User: Which surface of the target, a bacteriocin immunity protein from Streptococcus, does this nanobody cover?
Target sequence: MMRNEFRERVEQLLQQKEINENSELSHLFRLAIQNLDRNEKYQTVMANLSQGLSLYLMTHHYQAPKSVIDFGLWIAKAPSQERGRLAFLQMLAQTLQGFR
Starting nanobody: QVQLVESGGGLVQPGGSLRLSCAASRSLSDVVLSGWYRQAPGKERESVASHILNLLPLYADSVKGRFTISRDNAKNTVYLQMNSLKPEDTAVYYCTTIYESNYENSWGQGTQVTVSS

Predicted starting complex, target first:
């Protein structure tokens, strides 16, 4: 079960300056924590967060802090089926192609 | 550091096929993105095919249905099967890999593909 690990990773992201000083990213991650606290199903919380990150990448020229990309790759590897996984993988690939 | 060596290019008639190979000096198990780019004279380098996390192949619209990316982990080799080749596919083709550790993009020296009647 990845619920506890997912929560821990999101909380660690929120401690980083590059995240907590970014109002859009911090909002996405705080919302994920709030929904876990409301006992929403982990898979639904993860899918909604992935969709929010996909939109963030699309609207920010496929650029994001490395910690967000690390996190995105971690959830993409997860052996769970979620809405928008193919789109999220495409967004990550586009983002990675921008590294030198 | 990883070293990438492309091979399999050449001269081929329109409608023909080529298979490009890219031998990596390091295991592909930690590659988060592998792919093929091409550059024609006077044009910018463009992505042709890529494979994210060994989960999803992605293709440029101009090659969909004609090109297939694959890999053989035992041989540390990435492939690009190119079918129904057109003159506009003429370019130097480069293999790339991005490893999880630092997202540094590695490139080979390229292999020339020429499609001409």
């Amino acid at each position: 079960m990845m619920r506890n690990e997912f929560r821990e990773r999101v909380e660690q992201l929120l401690q980083q300056k590059e995240i907590n000083e970014n109002s859009e990213l911090s909002h996405l991650f705080r919302l994920a924590i709030q929904n876990l606290d409301r006992n929403e199903k982990y898979q639904t919380v993860m899918a909604n967060l992935s969709q929010g990150l996909s939109l963030y990448l699309m609207t920010h020229h496929y650029q994001a802090p490395k910690s967000v990309i690390d996190f995105g790759l971690w959830i993409a590897k997860a052996p769970s089926q979620e809405r928008g996984r193919l789109a999220f993988l495409q967004m990550l690939a586009q983002t990675l192609q921008g590294f030198r | 550091q990883v070293q990438l060596v492309e091979s399999g290019g050449g001269l081929v008639q329109p409608g023909g096929s080529l298979r490009l190979s890219c031998a990596a000096s390091r295991s592909l198990s930690d590659v988060v993105l592998s792919g093929w780019y091409r550059q024609a004279p006077g044009k910018e380098r463009e992505s042709v095919a890529s494979h994210i996390l060994n989960l999803l192949p992605l293709y440029a619209d101009s090659v969909k249905g004609r090109f297939t990316i694959s890999r053989d982990n035992a041989k540390n080799t990435v492939y690009l099967q190119m079918n129904s080749l057109k003159p506009e596919d003429t370019a130097v083709y480069y293999c790339t890999t991005i490893y999880e550790s630092n997202y540094e993009n590695s490139w080979g020296q390229g292999t020339q593909v020429t499609v001409s009647s």

Advisor: It covers a mostly helical face toward the C-terminus, where leucines and alanines lie among polar and charged side chains, along with the loop that ends the chain. All structures and outcomes here come from prediction, so effects on binding are plausible estimates rather than measurements. Numbering runs sequentially along each chain, without an antibody scheme.

User: The first round makes the binder replacements L55->W, L58->F and S101->T. What happens?

Advisor: The design underperforms the start by a wide margin in silico. In CDR2, W55 keeps leucine's contact with target L89, reaches S80 and hydrogen-bonds to the backbone of A76, while F58 spreads from target Q90 to L86 and L89. T101 in CDR3 loses a faint touch on target K66. Meanwhile, binder V32, L53 and L56 each lose a target leucine, so the larger rings may be displacing their neighbours.

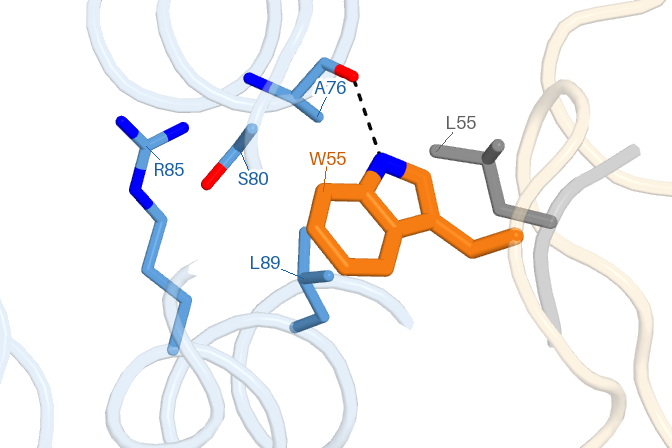
L55->W near target A76, S80, R85 and L89, with the old side chain gray, the new one orange and target residues blue. These views use one predicted model apiece and draw its polar contacts as dashes; the description keeps to bonds found in a majority of the models.

User: What about N105->K in CDR3?

Advisor: It outperforms the start in silico and becomes the running best. Asparagine only grazes target F99 and R100, whereas lysine lies against target Q97 and hydrogen-bonds to the backbone of Q97 and F99. Its length probably lets the amine reach carbonyl oxygens where the helix ends.

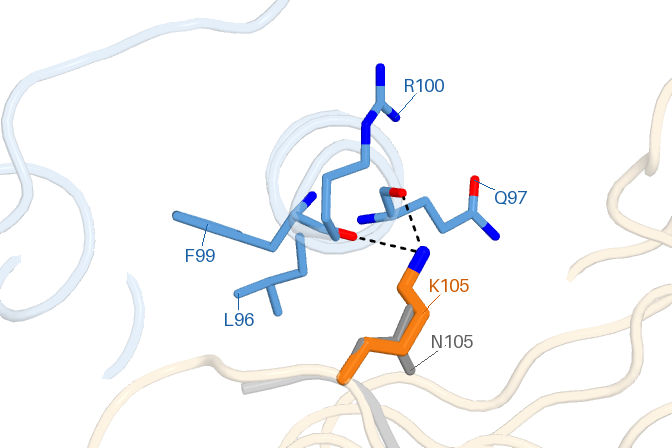
N105->K beside target L96, Q97, F99 and R100.

User: With K105 in place, how does L58->I do?

Advisor: It is level with the running best in silico, so L58 stays. Both isomers rest against target Q90, and moving the branch point seems to matter little here.

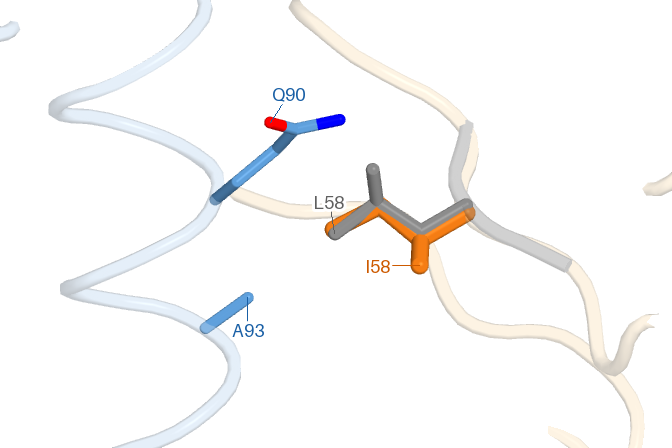
L58->I with target Q90 and A93.

User: And L56->V, also in CDR2?

Advisor: That underperforms in silico and is dropped. Leucine spans target L86 and L89, but valine, one carbon shorter, reaches only L89. It probably covers less of this hydrophobic patch.

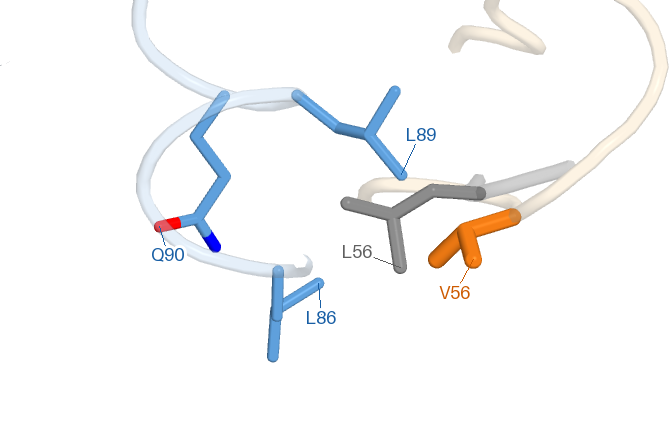
L56->V next to target L86, L89 and Q90.

User: The next round combines L55->T, S101->R and Y103->V.

Advisor: In silico it underperforms badly, and the binder cannot be placed reliably. In the running best, Y103 of CDR3 lies against target K66, I69, D70, L73, L96 and F99, and hydrogen-bonds to D70. Valine has neither that broad ring nor its hydroxyl, making it the likeliest cause, though the other replacements may contribute.

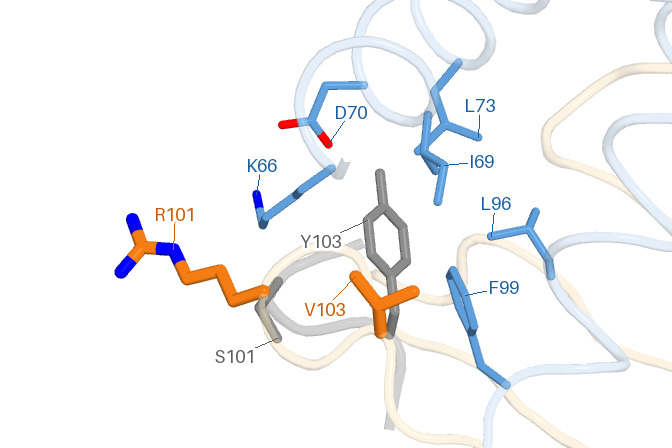
Y103->V and S101->R, with target K66, I69, D70, L73, L96 and F99.

User: How do P57->A, E100->Q and E104->R fare?

Advisor: Together they outperform the running best in silico, and all are carried forward. Binder position 100, in CDR3, trades a salt bridge with target K77 for contact with L73. R104 skims target R100, where glutamate had no lasting contact, and position 57 stays off the target. Binder I52 also gains target L96. No replacement can be credited alone, but the salt bridge appears dispensable.

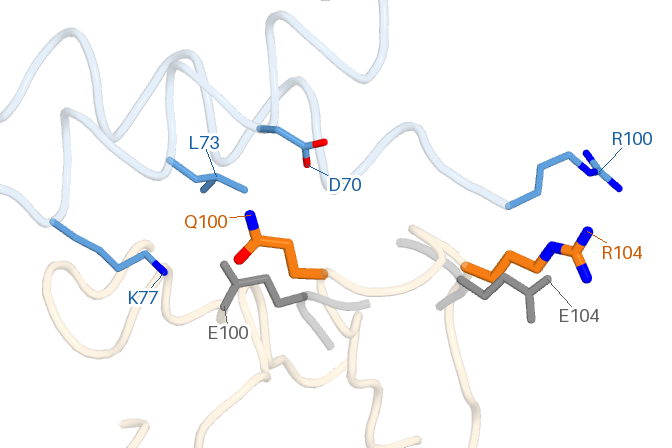
E100->Q and E104->R near target D70, L73, K77 and R100.

User: What comes of L53->I, L55->W and L58->V in CDR2?

Advisor: The design heavily underperforms in silico and is set aside. I53 retains target L73 and K77, and W55 adds a backbone hydrogen bond to target A76, but V58 leaves target Q90 and merely brushes A93. Binder I52 loses target L89 and L92, and binder L33 loses A93. New framework hydrogen bonds to target Q97 apparently cannot offset the poorer hydrophobic fit.

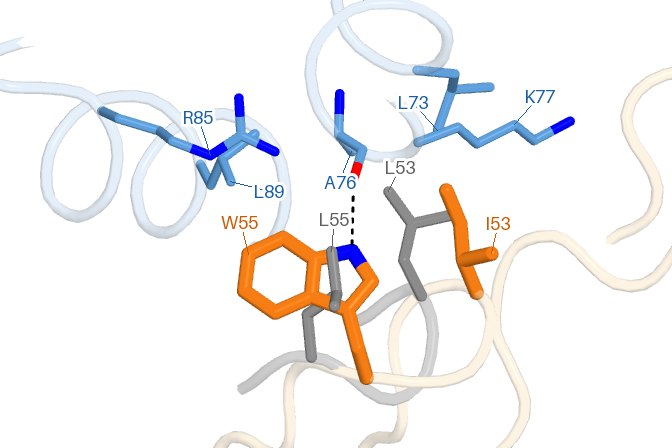
L53->I and L55->W among target L73, A76, K77, R85 and L89.

User: And I98->R, Y103->S and R104->K in CDR3?

Advisor: These underperform the running best by a long way in silico. R98 keeps isoleucine's contact with target L96 and adds a hydrogen bond to its backbone, while K104 drifts from the target. S103 holds none of tyrosine's contacts, and binder K105 loses some of its own. The missing ring is again the main suspect, though it is not isolated.

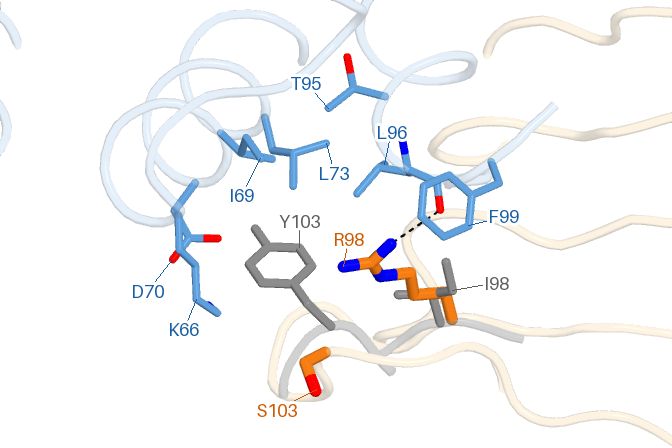
Y103->S and I98->R, with target K66, I69, D70, L73, L96 and F99.

User: What if L58->N comes with Q100->E and K105->N?

Advisor: The result underperforms sharply in silico, leaving the running best unchanged. N58 only grazes target Q90 and A93, and E100 regains the salt bridge to target K77 in place of touching L73. N105 bonds to the backbone of target F99 but gives up Q97 and R100. Undoing the earlier gain from lysine plausibly explains part of the drop.

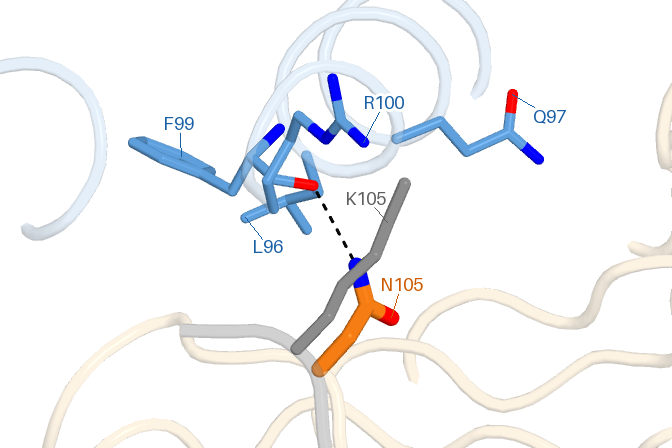
K105->N facing target L96, Q97, F99 and R100.

User: How about L55->W, Y103->R and K105->Q?

Advisor: This round also underperforms severely in silico, with no trustworthy binding geometry. It alters the binder's contact with target L89, its ring by L73 and L96, and its link to the terminal loop all at once. Charged, flexible arginine is probably a poor substitute for tyrosine, but the effects cannot be separated.

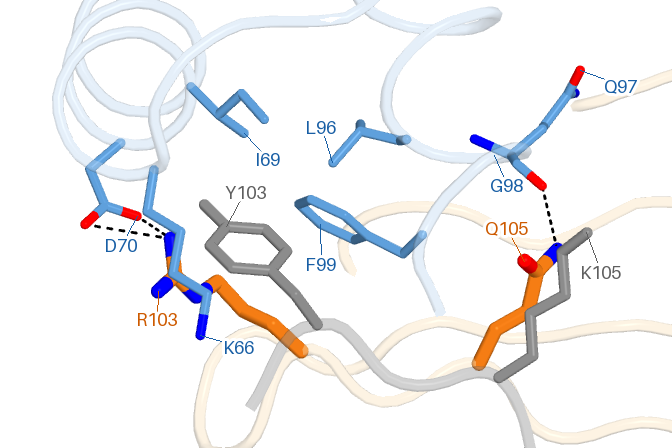
Y103->R and K105->Q, with target K66, D70, L96, Q97 and F99.

User: Next are L33->I, I52->M and Q100->H.

Advisor: In silico, they underperform by a large margin and are discarded. I33 in CDR1 keeps target A93 and L96 but loses Q97. M52 in CDR2 meets the same target residues as isoleucine, and H100 adds a hydrogen bond to target K77. Binder V32 loses target L96, and binder K105 its backbone bond to target R100. These modest shifts do not fully explain so large a drop.

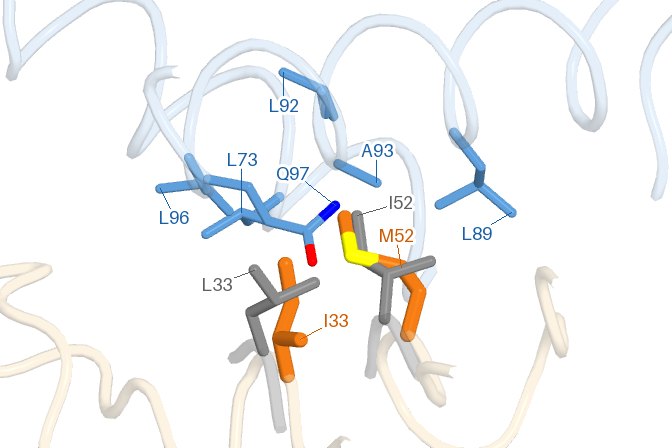
I52->M and L33->I against target L73, L89, L92, A93, L96 and Q97.

User: What does N54->D do in CDR2?

Advisor: It roughly ties the running best in silico, and N54 stays. Neither side chain engages the target consistently, so the added charge presumably has little to act on.

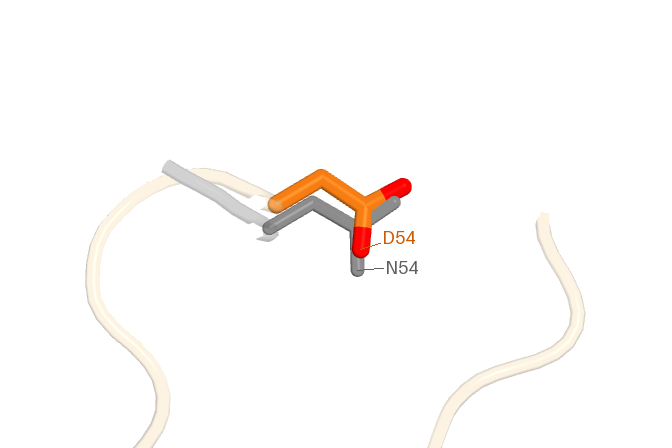
N54->D, with no target residue near enough to be drawn.

User: And I52->L, L58->N and Y99->R together?

Advisor: This combination outperforms in silico and becomes the running best. L52 keeps target L89 and A93 while releasing L92 and L96. N58 now hydrogen-bonds to target Q90, a natural pairing of amides, and binder position 99 stays clear of the target. The binder seems to settle differently: framework Y37 and S47 take over from S50 in bonding to target Q97, and L55 moves from target L89 to A76. N58 also appears in an earlier losing design, so any benefit may depend on its surroundings.

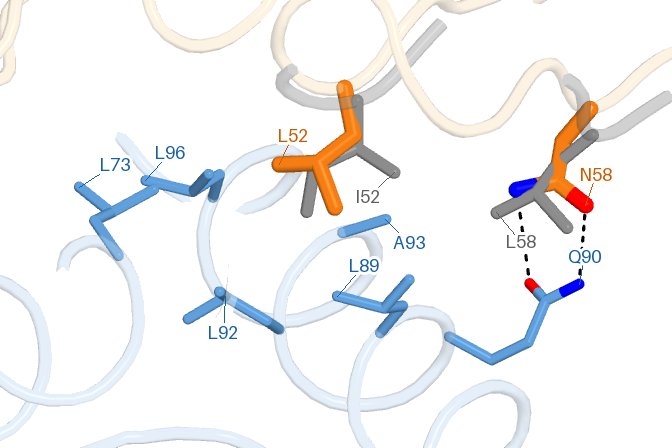
I52->L and L58->N near target L73, L89, Q90, L92, A93 and L96.

User: From that design, what does Q100->S change?

Advisor: Performance is about the same in silico, so Q100 is retained. Glutamine now hydrogen-bonds to target D70 and touches L73, while serine does neither. Those contacts seem to contribute little.

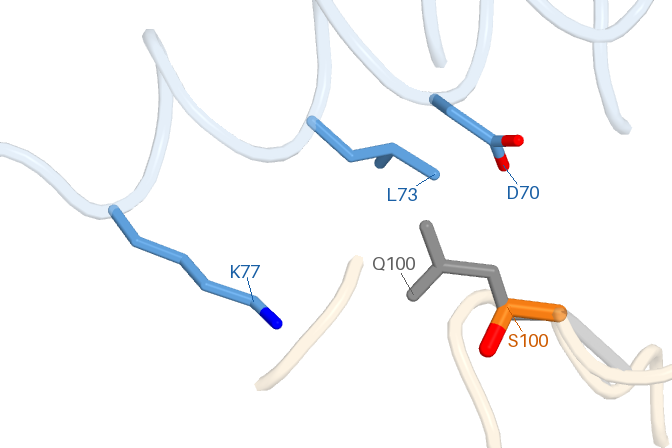
Q100->S beside target D70, L73 and K77.

User: What about L33->F, S50->G and L53->I?

Advisor: They underperform the running best in silico. F33 still meets target L96 and Q97, and I53 still meets target K77, while G50 in CDR2 loses a light touch on Q97. The hydrogen bonds from binder Y37 to target Q97 and binder N58 to target Q90 disappear, which may account for the decline.

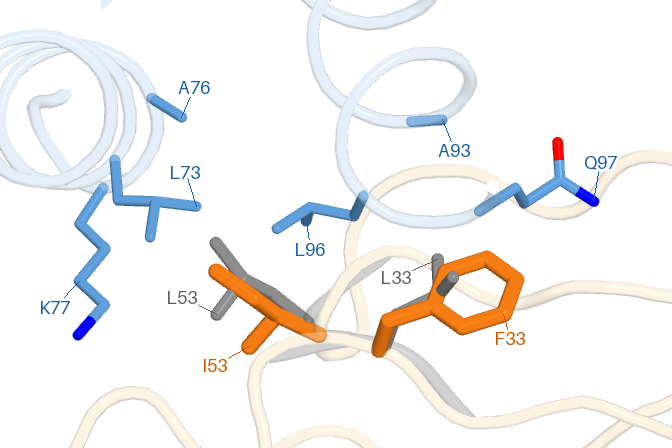
L33->F and L53->I, with target L73, A76, K77, A93, L96 and Q97.

User: How do N54->D, Q100->E and K105->N turn out?

Advisor: The design strongly underperforms in silico. D54 remains away from the target, and E100 swaps the hydrogen bond to target D70 for a salt bridge with K77. N105 rests against target R100 without lysine's backbone bonds. Since position 54 is neutral alone in an earlier round, the CDR3 reversals are the likelier cause.

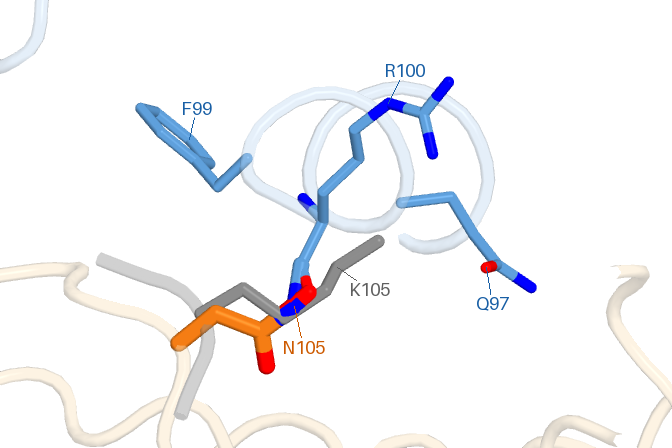
K105->N alongside target Q97, F99 and R100.

User: And S50->I, L56->F and Q100->F?

Advisor: In silico these underperform greatly, so none is kept. I50 presses more fully against target Q97, F56 extends from target L89 and Q90 to L86 and A93, and F100 keeps target L73 without the bond to D70. Yet binder L52 loses target A93, and binder N58 its bond to target Q90. The extra bulk may crowd out better interactions.

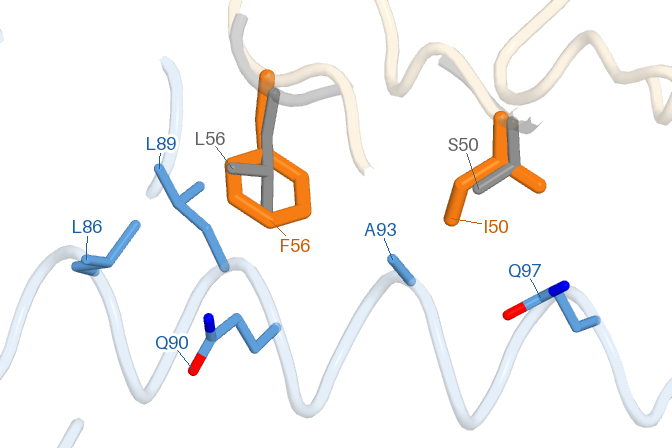
L56->F and S50->I near target L86, L89, Q90, A93 and Q97.

User: What happens with L52->R by itself?

Advisor: It underperforms drastically in silico, and no dependable complex emerges. Leucine sits against target L89 and A93, a nonpolar spot where a long, charged side chain would probably be costly to bury.

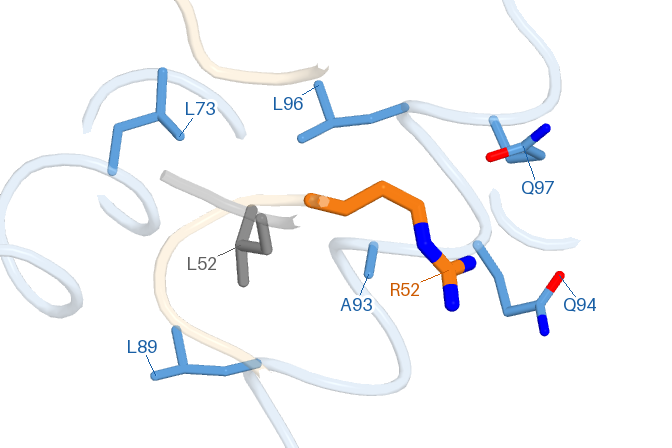
L52->R among target L73, L89, A93, Q94, L96 and Q97.

User: And V32->N, L52->Q and L55->F?

Advisor: They underperform by a great deal in silico, again leaving the binder's placement uncertain. V32 in CDR1 had covered target L73 and L96, L52 target L89 and A93, and L55 target A76. Polar amides likely suit these hydrophobic surfaces poorly, though the added ring may share the blame.

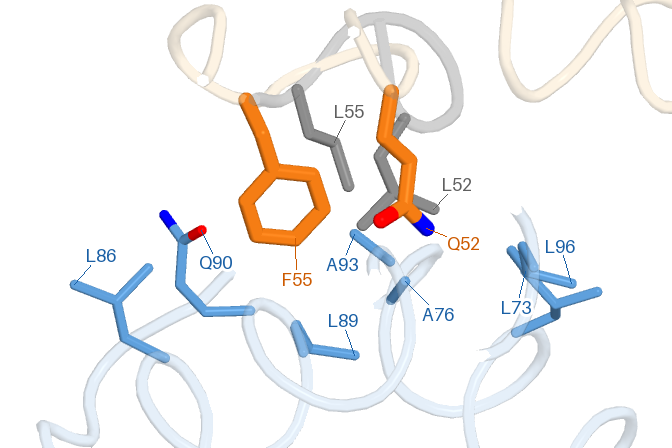
L52->Q and L55->F, with target L73, A76, L86, L89, A93 and L96.

User: Which design is best overall, and what does this target want?

Advisor: The best carries I52->L, P57->A, L58->N, Y99->R, E100->Q, E104->R and N105->K. It far outperforms the start in silico, with a confidently predicted interface.
Final nanobody: QVQLVESGGGLVQPGGSLRLSCAASRSLSDVVLSGWYRQAPGKERESVASHLLNLLANYADSVKGRFTISRDNAKNTVYLQMNSLKPEDTAVYYCTTIRQSNYRKSWGQGTQVTVSS

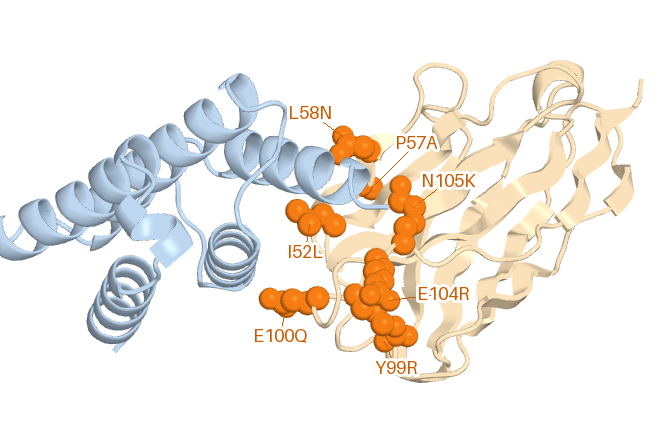
The whole final complex, with the target pale blue, the binder pale orange and side chains that differ from the start as orange spheres.

The predictions favor medium-sized aliphatic side chains over the target's hydrophobic face: binder V32 and L33 around target L96, binder L52 against target L89 and A93, and binder L56 on target L89. Binder L53 and L55 cover target K77 and A76. They also favor tyrosine at binder position 103, spanning target I69, L73, L96 and F99 while bonding to D70, although it is never replaced alone.

At the polar margins, the clearest gain is lysine at binder position 105, reaching the target backbone around Q97. Hydrogen bonds from binder N58 to target Q90, and from binder Y37 and S47 to target Q97, accompany the best design. Binder positions 54 and 100 tolerate some variation.

The predictions argue against arginine at binder position 52 and against shortening L56. With less certainty, since the replacements come in groups, they disfavor losing Y103, adding aromatic bulk at binder position 55, and restoring the salt bridge to target K77 while giving up binder K105.